The binder covers a patch of strands and adjoining loops on a TfoX/Sxy family transcriptional regulator of competence genes from Actinomycetes. The patch presents several aromatic side chains along with a set of arginines, and the 80-residue minibinder meets it mainly through helices 2 and 3.

Target sequence: MTGSRALADHVLDLLGPRSDVGLAPFFGGWSLRHRGRQVGIVMDTVYARVDLAHRDTWYDNGSVPFRYTTRGRTVTVEAYWSVPAGALDDPDRLRDLFCGTDHDSPTVPDRPPGVTTARPS

Starting binder: DFEKLRRLLRKAAREVRRNMKDFDSAFKLAMSYYRKFVKEVKEEVEDPEEAKDLEEEIKAFFMSLFISVEDELEEAEAAN

Predicted structure:
Amino acid sequence: MTGSRALADHVLDLLGPRSDVGLAPFFGGWSLRHRGRQVGIVMDTVYARVDLAHRDTWYDNGSVPFRYTTRGRTVTVEAYWSVPAGALDDPDRLRDLFCGTDHDSPTVPDRPPGVTTARPS
Amino acid sequence: DFEKLRRLLRKAAREVRRNMKDFDSAFKLAMSYYRKFVKEVKEEVEDPEEAKDLEEEIKAFFMSLFISVEDELEEAEAAN
């Protein structure tokens, strides 16, 4: 309900029509869908689905997990992490994030622009 | 009302798990049941504050269900 359609459209515009990424409603926001999978969601910001092996990298780069409230408590969803602001305006990074995935992890920028990582490149 | 709703929600959750085959079918089933329950509340519940409470319960339930099913499917995929 509170998810930004404008932000969802922005992401789709940058990905381009050949990306094969679609949009569907998702519990008050938007689901970003690629080849039958939810690769991301658009709620208060854009979140990408991140597999277990890469979640620490996203945390170290300053991303936060998706959270929602139910019956007065907060649920943290560690499968979805906020896309860094620098990547939200970068078509190549968005394509790596949302279009390159099947079983393998998406190619995630190890160091989004302006973010210090815990590991040297 | 909440107790009856919760029984119906649990029944719908069993139907989603019974009929899903993959990530896409799980998503479509969960969203379909979510929309059905919200529609019934809007049509049958006259008190707007009660309707809002029920809709929030339904939304949270199906979001939690889908996220849980998504994790289960991913774990099953990794084990194979």

All structures and effects on binding here are a prediction model's estimates, presumably reasonable but never measured.

At the start, binder M31, Y34, K59, F62 and M63 gather around target F27. Binder D24 forms a salt bridge with target R33, E57 with target R71 and E77 with target R37, while binder E70, D71 and E74 pair with target R49. Both chains have an F27 and an F66. Each round mutates the template, meaning the best design so far, and is compared with it.

Round 1 evaluates K59Y/F66Q, and the predicted effect on binding is strongly unfavorable. On helix 3, Y59 keeps the lysine's contact with target F27, hydrogen bonds to that residue's backbone and reaches target G28. Binder position 66 goes from touching target F26 and Q38 to touching target F26 and F27. Losing a ring beside these aromatics may outweigh the new hydrogen bond, though the two mutations are not separated.

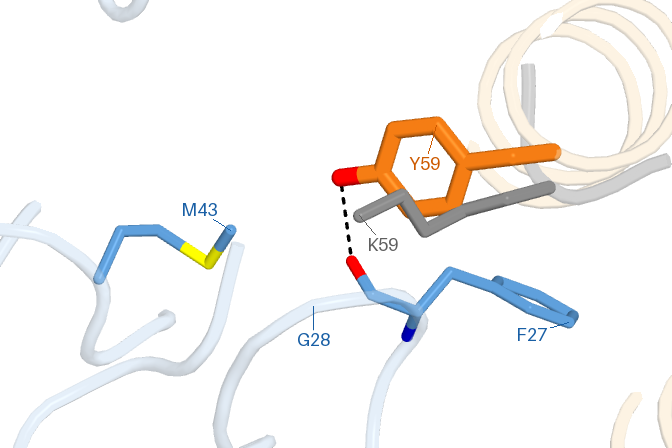
K59Y with target F27, G28 and M43, showing the old side chain in gray, the new one in orange and target residues in blue. Dashes in these pictures mark polar contacts in a single prediction; the discussion ignores those that don't recur across predictions.

In round 2, the modelled interaction of the F27H/V38K variant loses strength against the template. Binder F27 on helix 2 lies against target A24, S31 and R33, whereas histidine rests on target P25 and hydrogen bonds to its backbone. Binder position 38 has no steady target contact in either form, so any cost of the lysine would probably arise within the binder's fold.

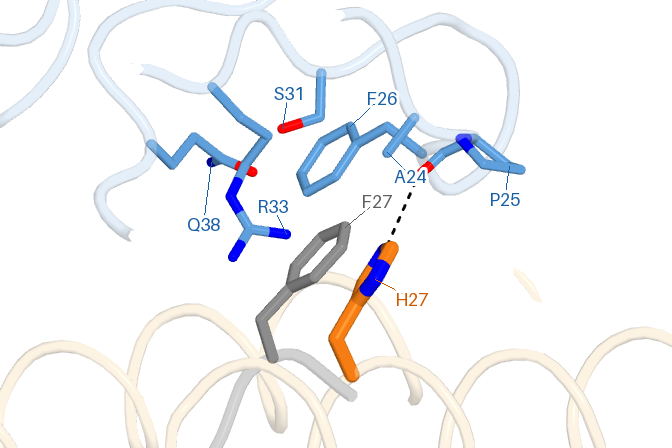
F27H with target A24, P25, S31 and R33.

Under F27T/M31T in round 3, predicted affinity goes down sharply. Binder F27 gives up its contacts with target A24, S31 and R33, and M31 its seat on target P25, F26 and F27. The threonines only graze target P25 and F27, and the binder shifts. Short, branched side chains seem unable to fill this space on helix 2.

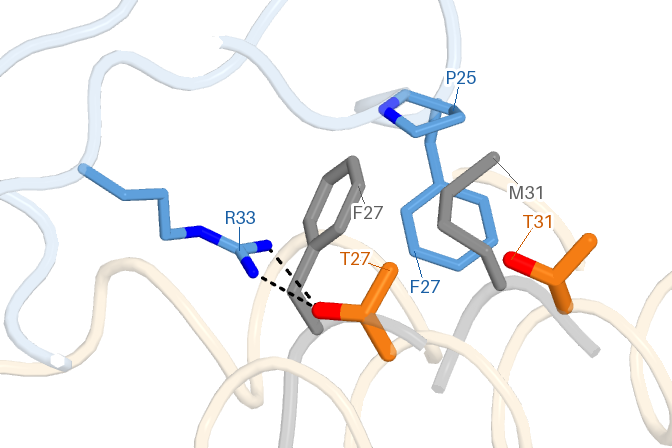
F27T/M31T with target P25, F27 and R33, the old binder superposed on the new pose.

Judged against the template, the F62N/E70R variant of round 4 has a far looser predicted hold. In the template's helix 3, F62 leans on target F27, and E70 both pairs with target R49 and hydrogen bonds to target Y80. The variant cannot be placed reliably, so its contacts are unknown. Lost aromatic packing and a positive charge facing target R49 are both plausible causes.

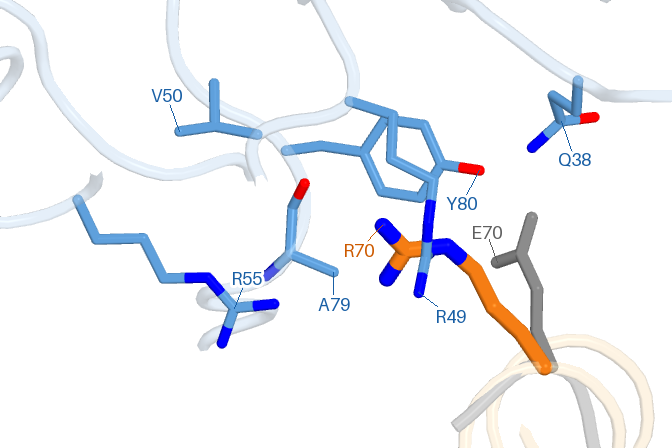
E70R with target Q38, R49 and Y80, the variant superposed on the template's pose.

Round 5 tests E70W alone, and the computed verdict is strongly unfavorable. Again no dependable binding mode emerges. Tryptophan is bulky and cannot replace the glutamate's salt bridge to target R49, which suggests that binder E70 helps anchor the complex.

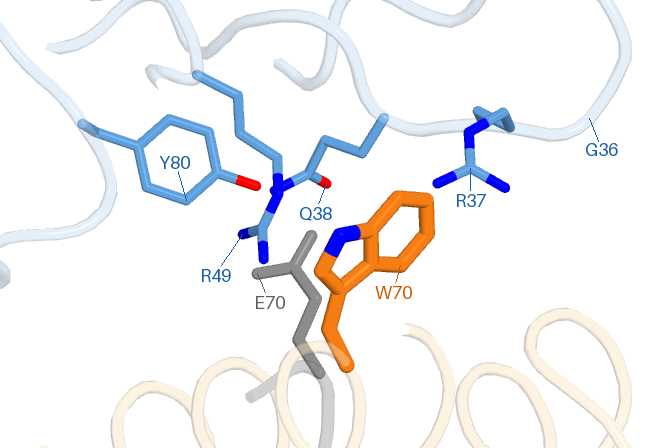
E70W with target R37, Q38, R49 and Y80.

In round 6, F62A/I67V is predicted to weaken the interaction greatly. Both mutations trim nonpolar side chains on helix 3, where F62 meets target F27 and I67 meets target V77. The variant's position on the target is uncertain. Underfilling the interface is a reasonable explanation, but neither mutation can be blamed alone.

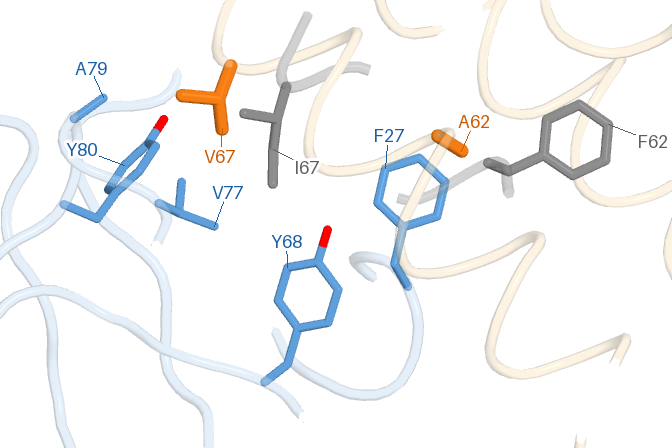
F62A/I67V with target F27, Y68, V77 and Y80.

With F27H/I58A in round 7, expected affinity goes down. Binder H27 replaces the phenylalanine's packing with hydrogen bonds to target R33 and the backbone of target P25. Position 58 on helix 3 makes no lasting target contact before or after. The loss could come from the histidine, or from alanine giving the binder's helices less internal support.

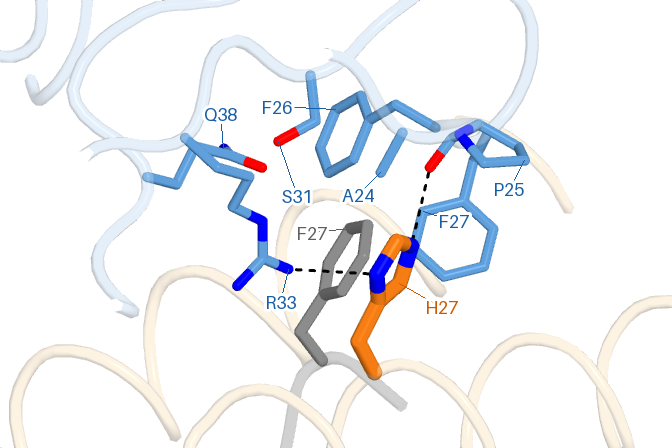
F27H with target A24, P25, F26 and R33.

Round 8 brings E77D, whose modelled hold is looser than the template's. This residue near the end of helix 3 keeps its salt bridge with target R37, while binder D24 stops resting on target G36. Aspartate is one methylene shorter, so it may reach the arginine only with poorer geometry.

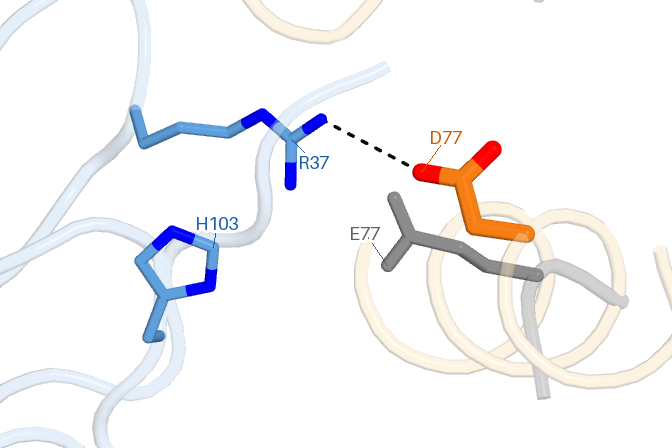
E77D with target R37 and H103.

For E77K in round 9, the prediction is strongly unfavorable. The salt bridge to target R37 gives way to two positive charges close together. The bridges from binder E57 to target R71 and from binder E74 to target R49 also disappear, suggesting that the repulsion unsettles more than one site.

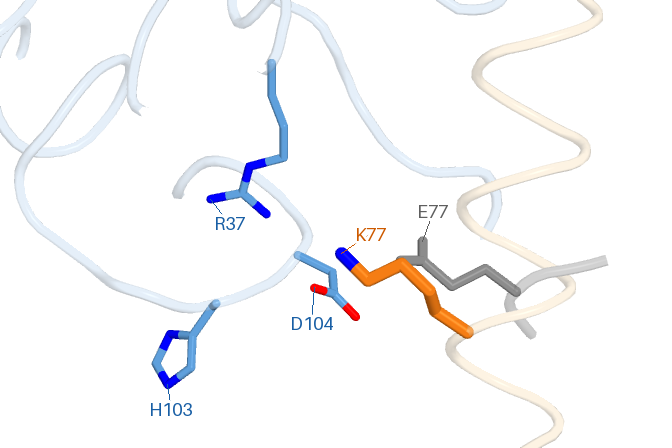
E77K with target R37, H103 and D104.

In round 10, the computed interaction of the F66Y variant gains strength, and it replaces the starting design as the template. The helix 3 ring still lies on target F26, though no longer on target Q38. Tyrosine preserves the aromatic surface that glutamine lacks in round 1, but no new hydrogen bond appears, and the contacts do not explain the gain.

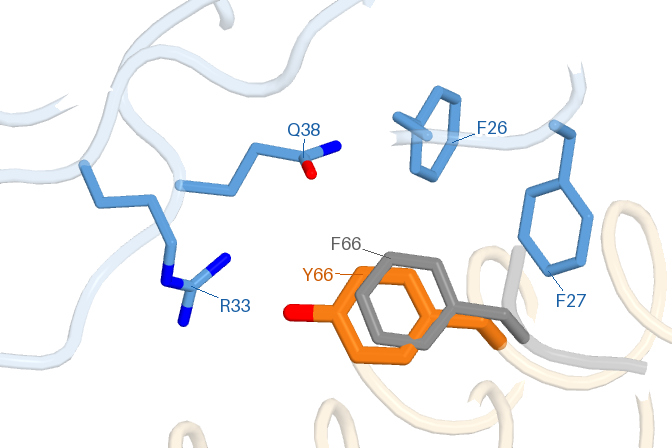
Binder F66Y with target F26, F27, R33 and Q38.

Under E77I in round 11, predicted affinity falls. Isoleucine merely brushes target R37, where glutamate forms a salt bridge. Binder E74 picks up a bridge to that arginine, apparently without making up the difference. Together with rounds 8 and 9, this suggests that position 77 needs both negative charge and reach.

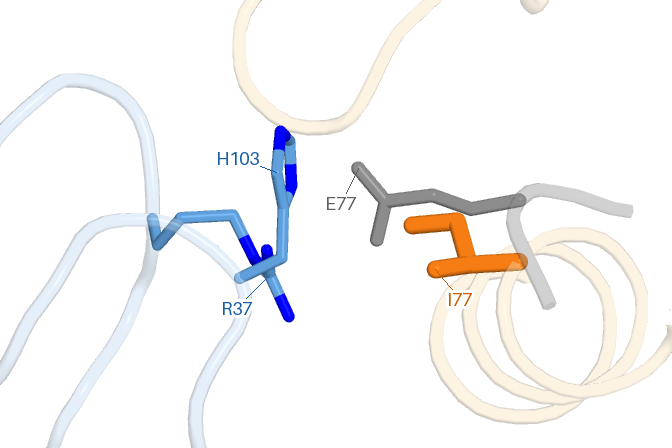
E77I with target R37 and H103.

Compared with the template, F23W/E70H in round 12 is expected to hold the target much more loosely. On helix 2, W23 sits against target R37 as the phenylalanine does. Binder H70 hydrogen bonds to target R49 and the backbone of target Q38, but lacks the salt bridge and the hydrogen bond to target Y80. Given round 5, position 70 is the likelier cause.

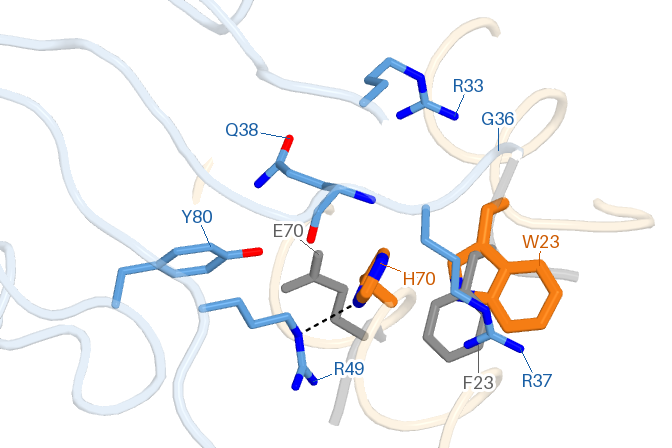
F23W/E70H with target R37, Q38, R49 and Y80.

Round 13 evaluates S64M, and the predicted effect is neutral. The helix 3 serine scarcely reaches target Y68, while methionine extends to target V75. That added contact may be offset by the cost of ordering a flexible side chain. The mutation is not carried forward.

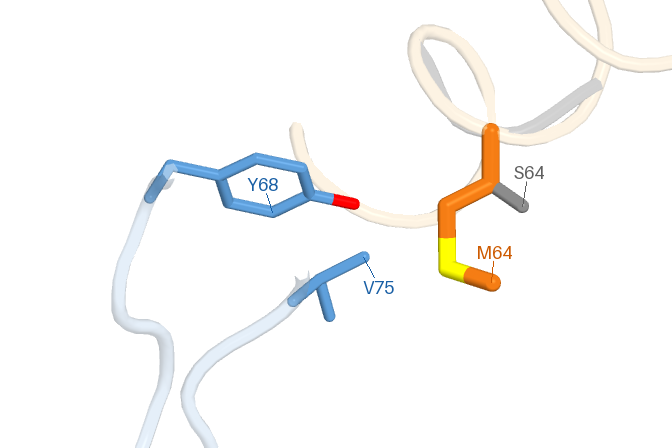
S64M with target Y68 and V75.

In round 14, the E70L variant's modelled interaction loses a great deal of strength. Leucine drops the contacts with target R49 and only skims target Y80. Binder Y66 gains a contact with target F27, but this seems a poor exchange for a carboxylate that serves two polar partners.

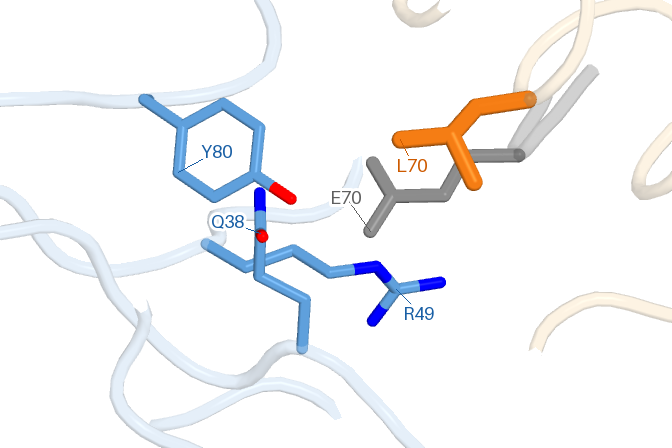
E70L with target Q38, R49 and Y80.

Under F23H/F27H in round 15, predicted affinity goes up, and both mutations join F66Y in the template. Binder H23 stays against target R37. Binder H27 keeps contact with target R33 and trades the template's contacts with target A24, F26 and S31 for a hydrogen bond to the backbone of target P25. Binder M31 also gains contact with target P25, and Y66 with target F27.

F27H makes the same backbone bond in the weaker variants of rounds 2 and 7, so that bond alone cannot explain the outcome. The partner mutations in those rounds may be costly, or H23 or Y66 may provide a better setting here.

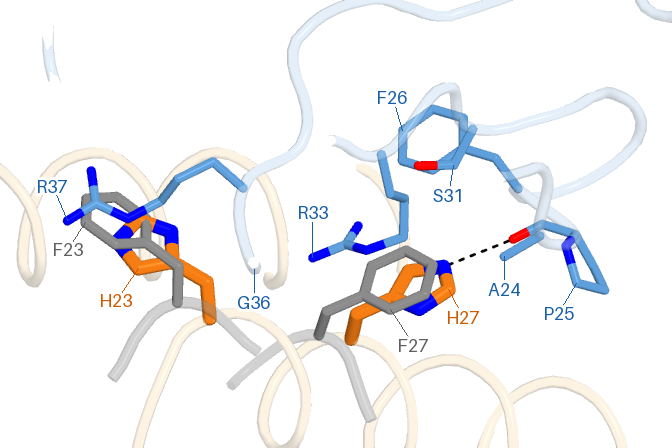
F23H/F27H with target A24, P25, R33 and R37.

Judged against the template, R6D/I67F in round 16 has a firmer predicted hold, and both mutations are kept. Where binder I67 touches only target V77, phenylalanine nestles among target F26, F66, Y68, V77 and Y80, a largely aromatic pocket suited to a ring. On helix 1, R6D removes a positive charge near target R71 without making a steady contact of its own. Better filling and relief of repulsion could each contribute.

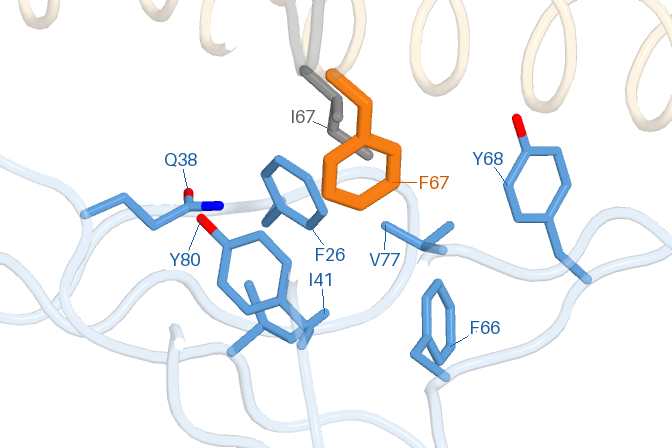
I67F with target F26, F66, Y68, V77 and Y80.

Round 17 tests D1M, and the computed call is neutral. The binder's first residue lies in a loop and has no lasting target contact as either amino acid, which fits the result. The template is unchanged.

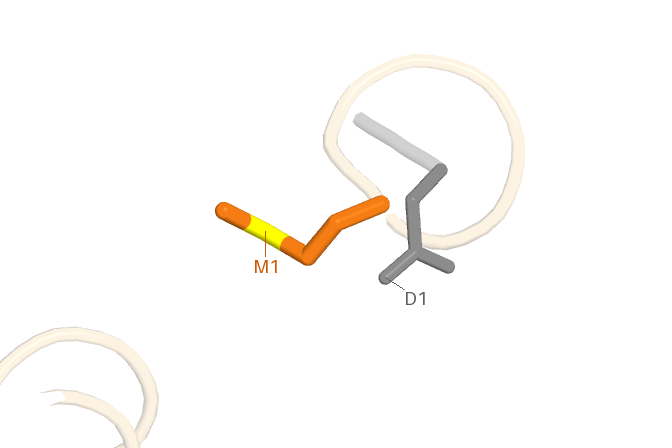
D1M, with no target residue near enough to draw.

In round 18, F2L/D24E is predicted to keep about the template's strength and is not adopted. On helix 2, E24 reproduces the aspartate's salt bridge with target R33 and its contact with target G36. Position 2 on helix 1 does not engage the target in either form.

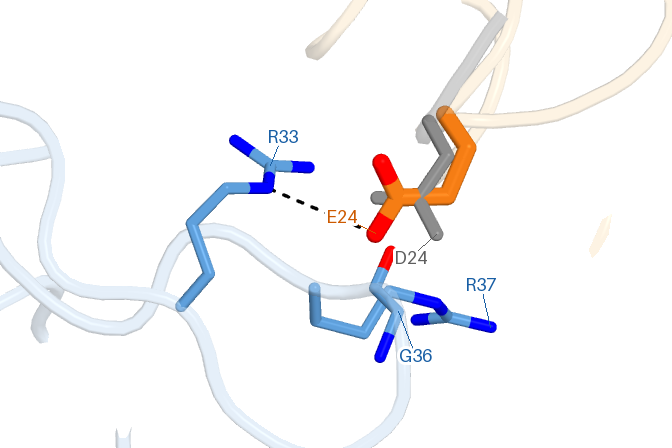
D24E with target R33, G36 and R37.

Under D24E/Y33N in round 19, expected affinity holds steady, and the template stays. Binder E24 again preserves the contacts with target R33 and G36, and Y66 gains one with target Q38. Binder position 33 on helix 2 has no steady partner on the target before or after. Unlike position 77, position 24 appears to accept either acid.

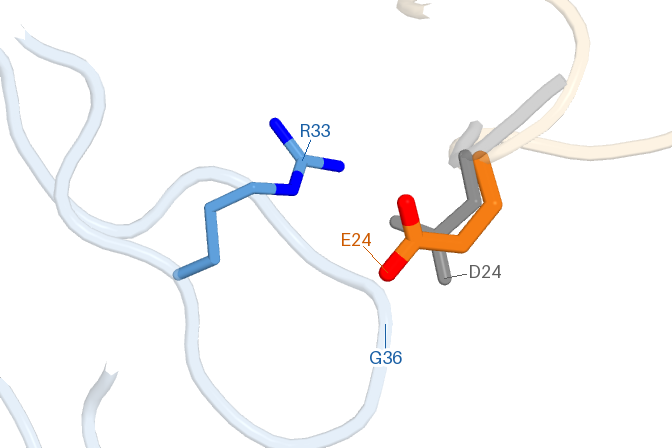
D24E with target R33 and G36.

The best design overall is the round 16 variant, which carries R6D/F23H/F27H/F66Y/I67F. It is predicted to bind far better than the start, with a confidently modelled interface.

Final binder: DFEKLDRLLRKAAREVRRNMKDHDSAHKLAMSYYRKFVKEVKEEVEDPEEAKDLEEEIKAFFMSLYFSVEDELEEAEAAN

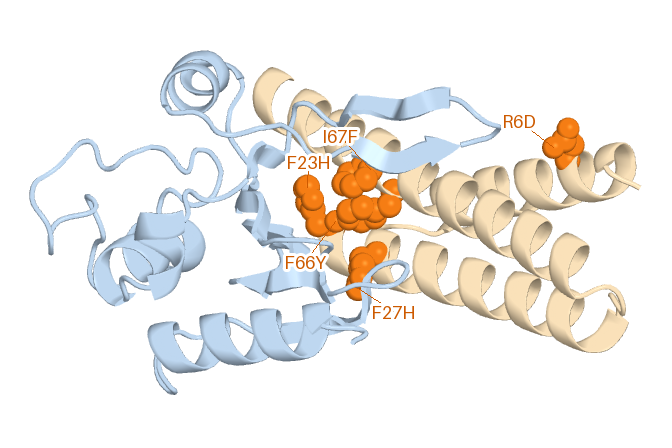
The whole final complex, with the target in pale blue, the binder in pale orange and side chains that differ from the start as orange spheres.

The predictions favor a binder that covers this target's aromatic residues with large nonpolar side chains. Binder M31, Y34, F62 and M63 surround target F27, a tyrosine at 66 lies on target F26, and a phenylalanine at 67 fills the pocket by target Y68, V77 and Y80. That phenylalanine is favored together with R6D, which takes a positive charge away from target R71. Histidines at binder 23 and 27 are favored as a pair in the presence of Y66, beside target R37, R33 and P25.

The predictions also favor acids facing the target's arginines. Binder 70 calls for glutamate to engage target R49 and Y80, and binder 77 for glutamate to meet target R37, while either acid at binder 24 serves target R33. They argue against replacing E70, against shortening, neutralizing or reversing E77, and against combinations that put smaller or polar, non-aromatic side chains at binder 27, 31, 62, 66 or 67.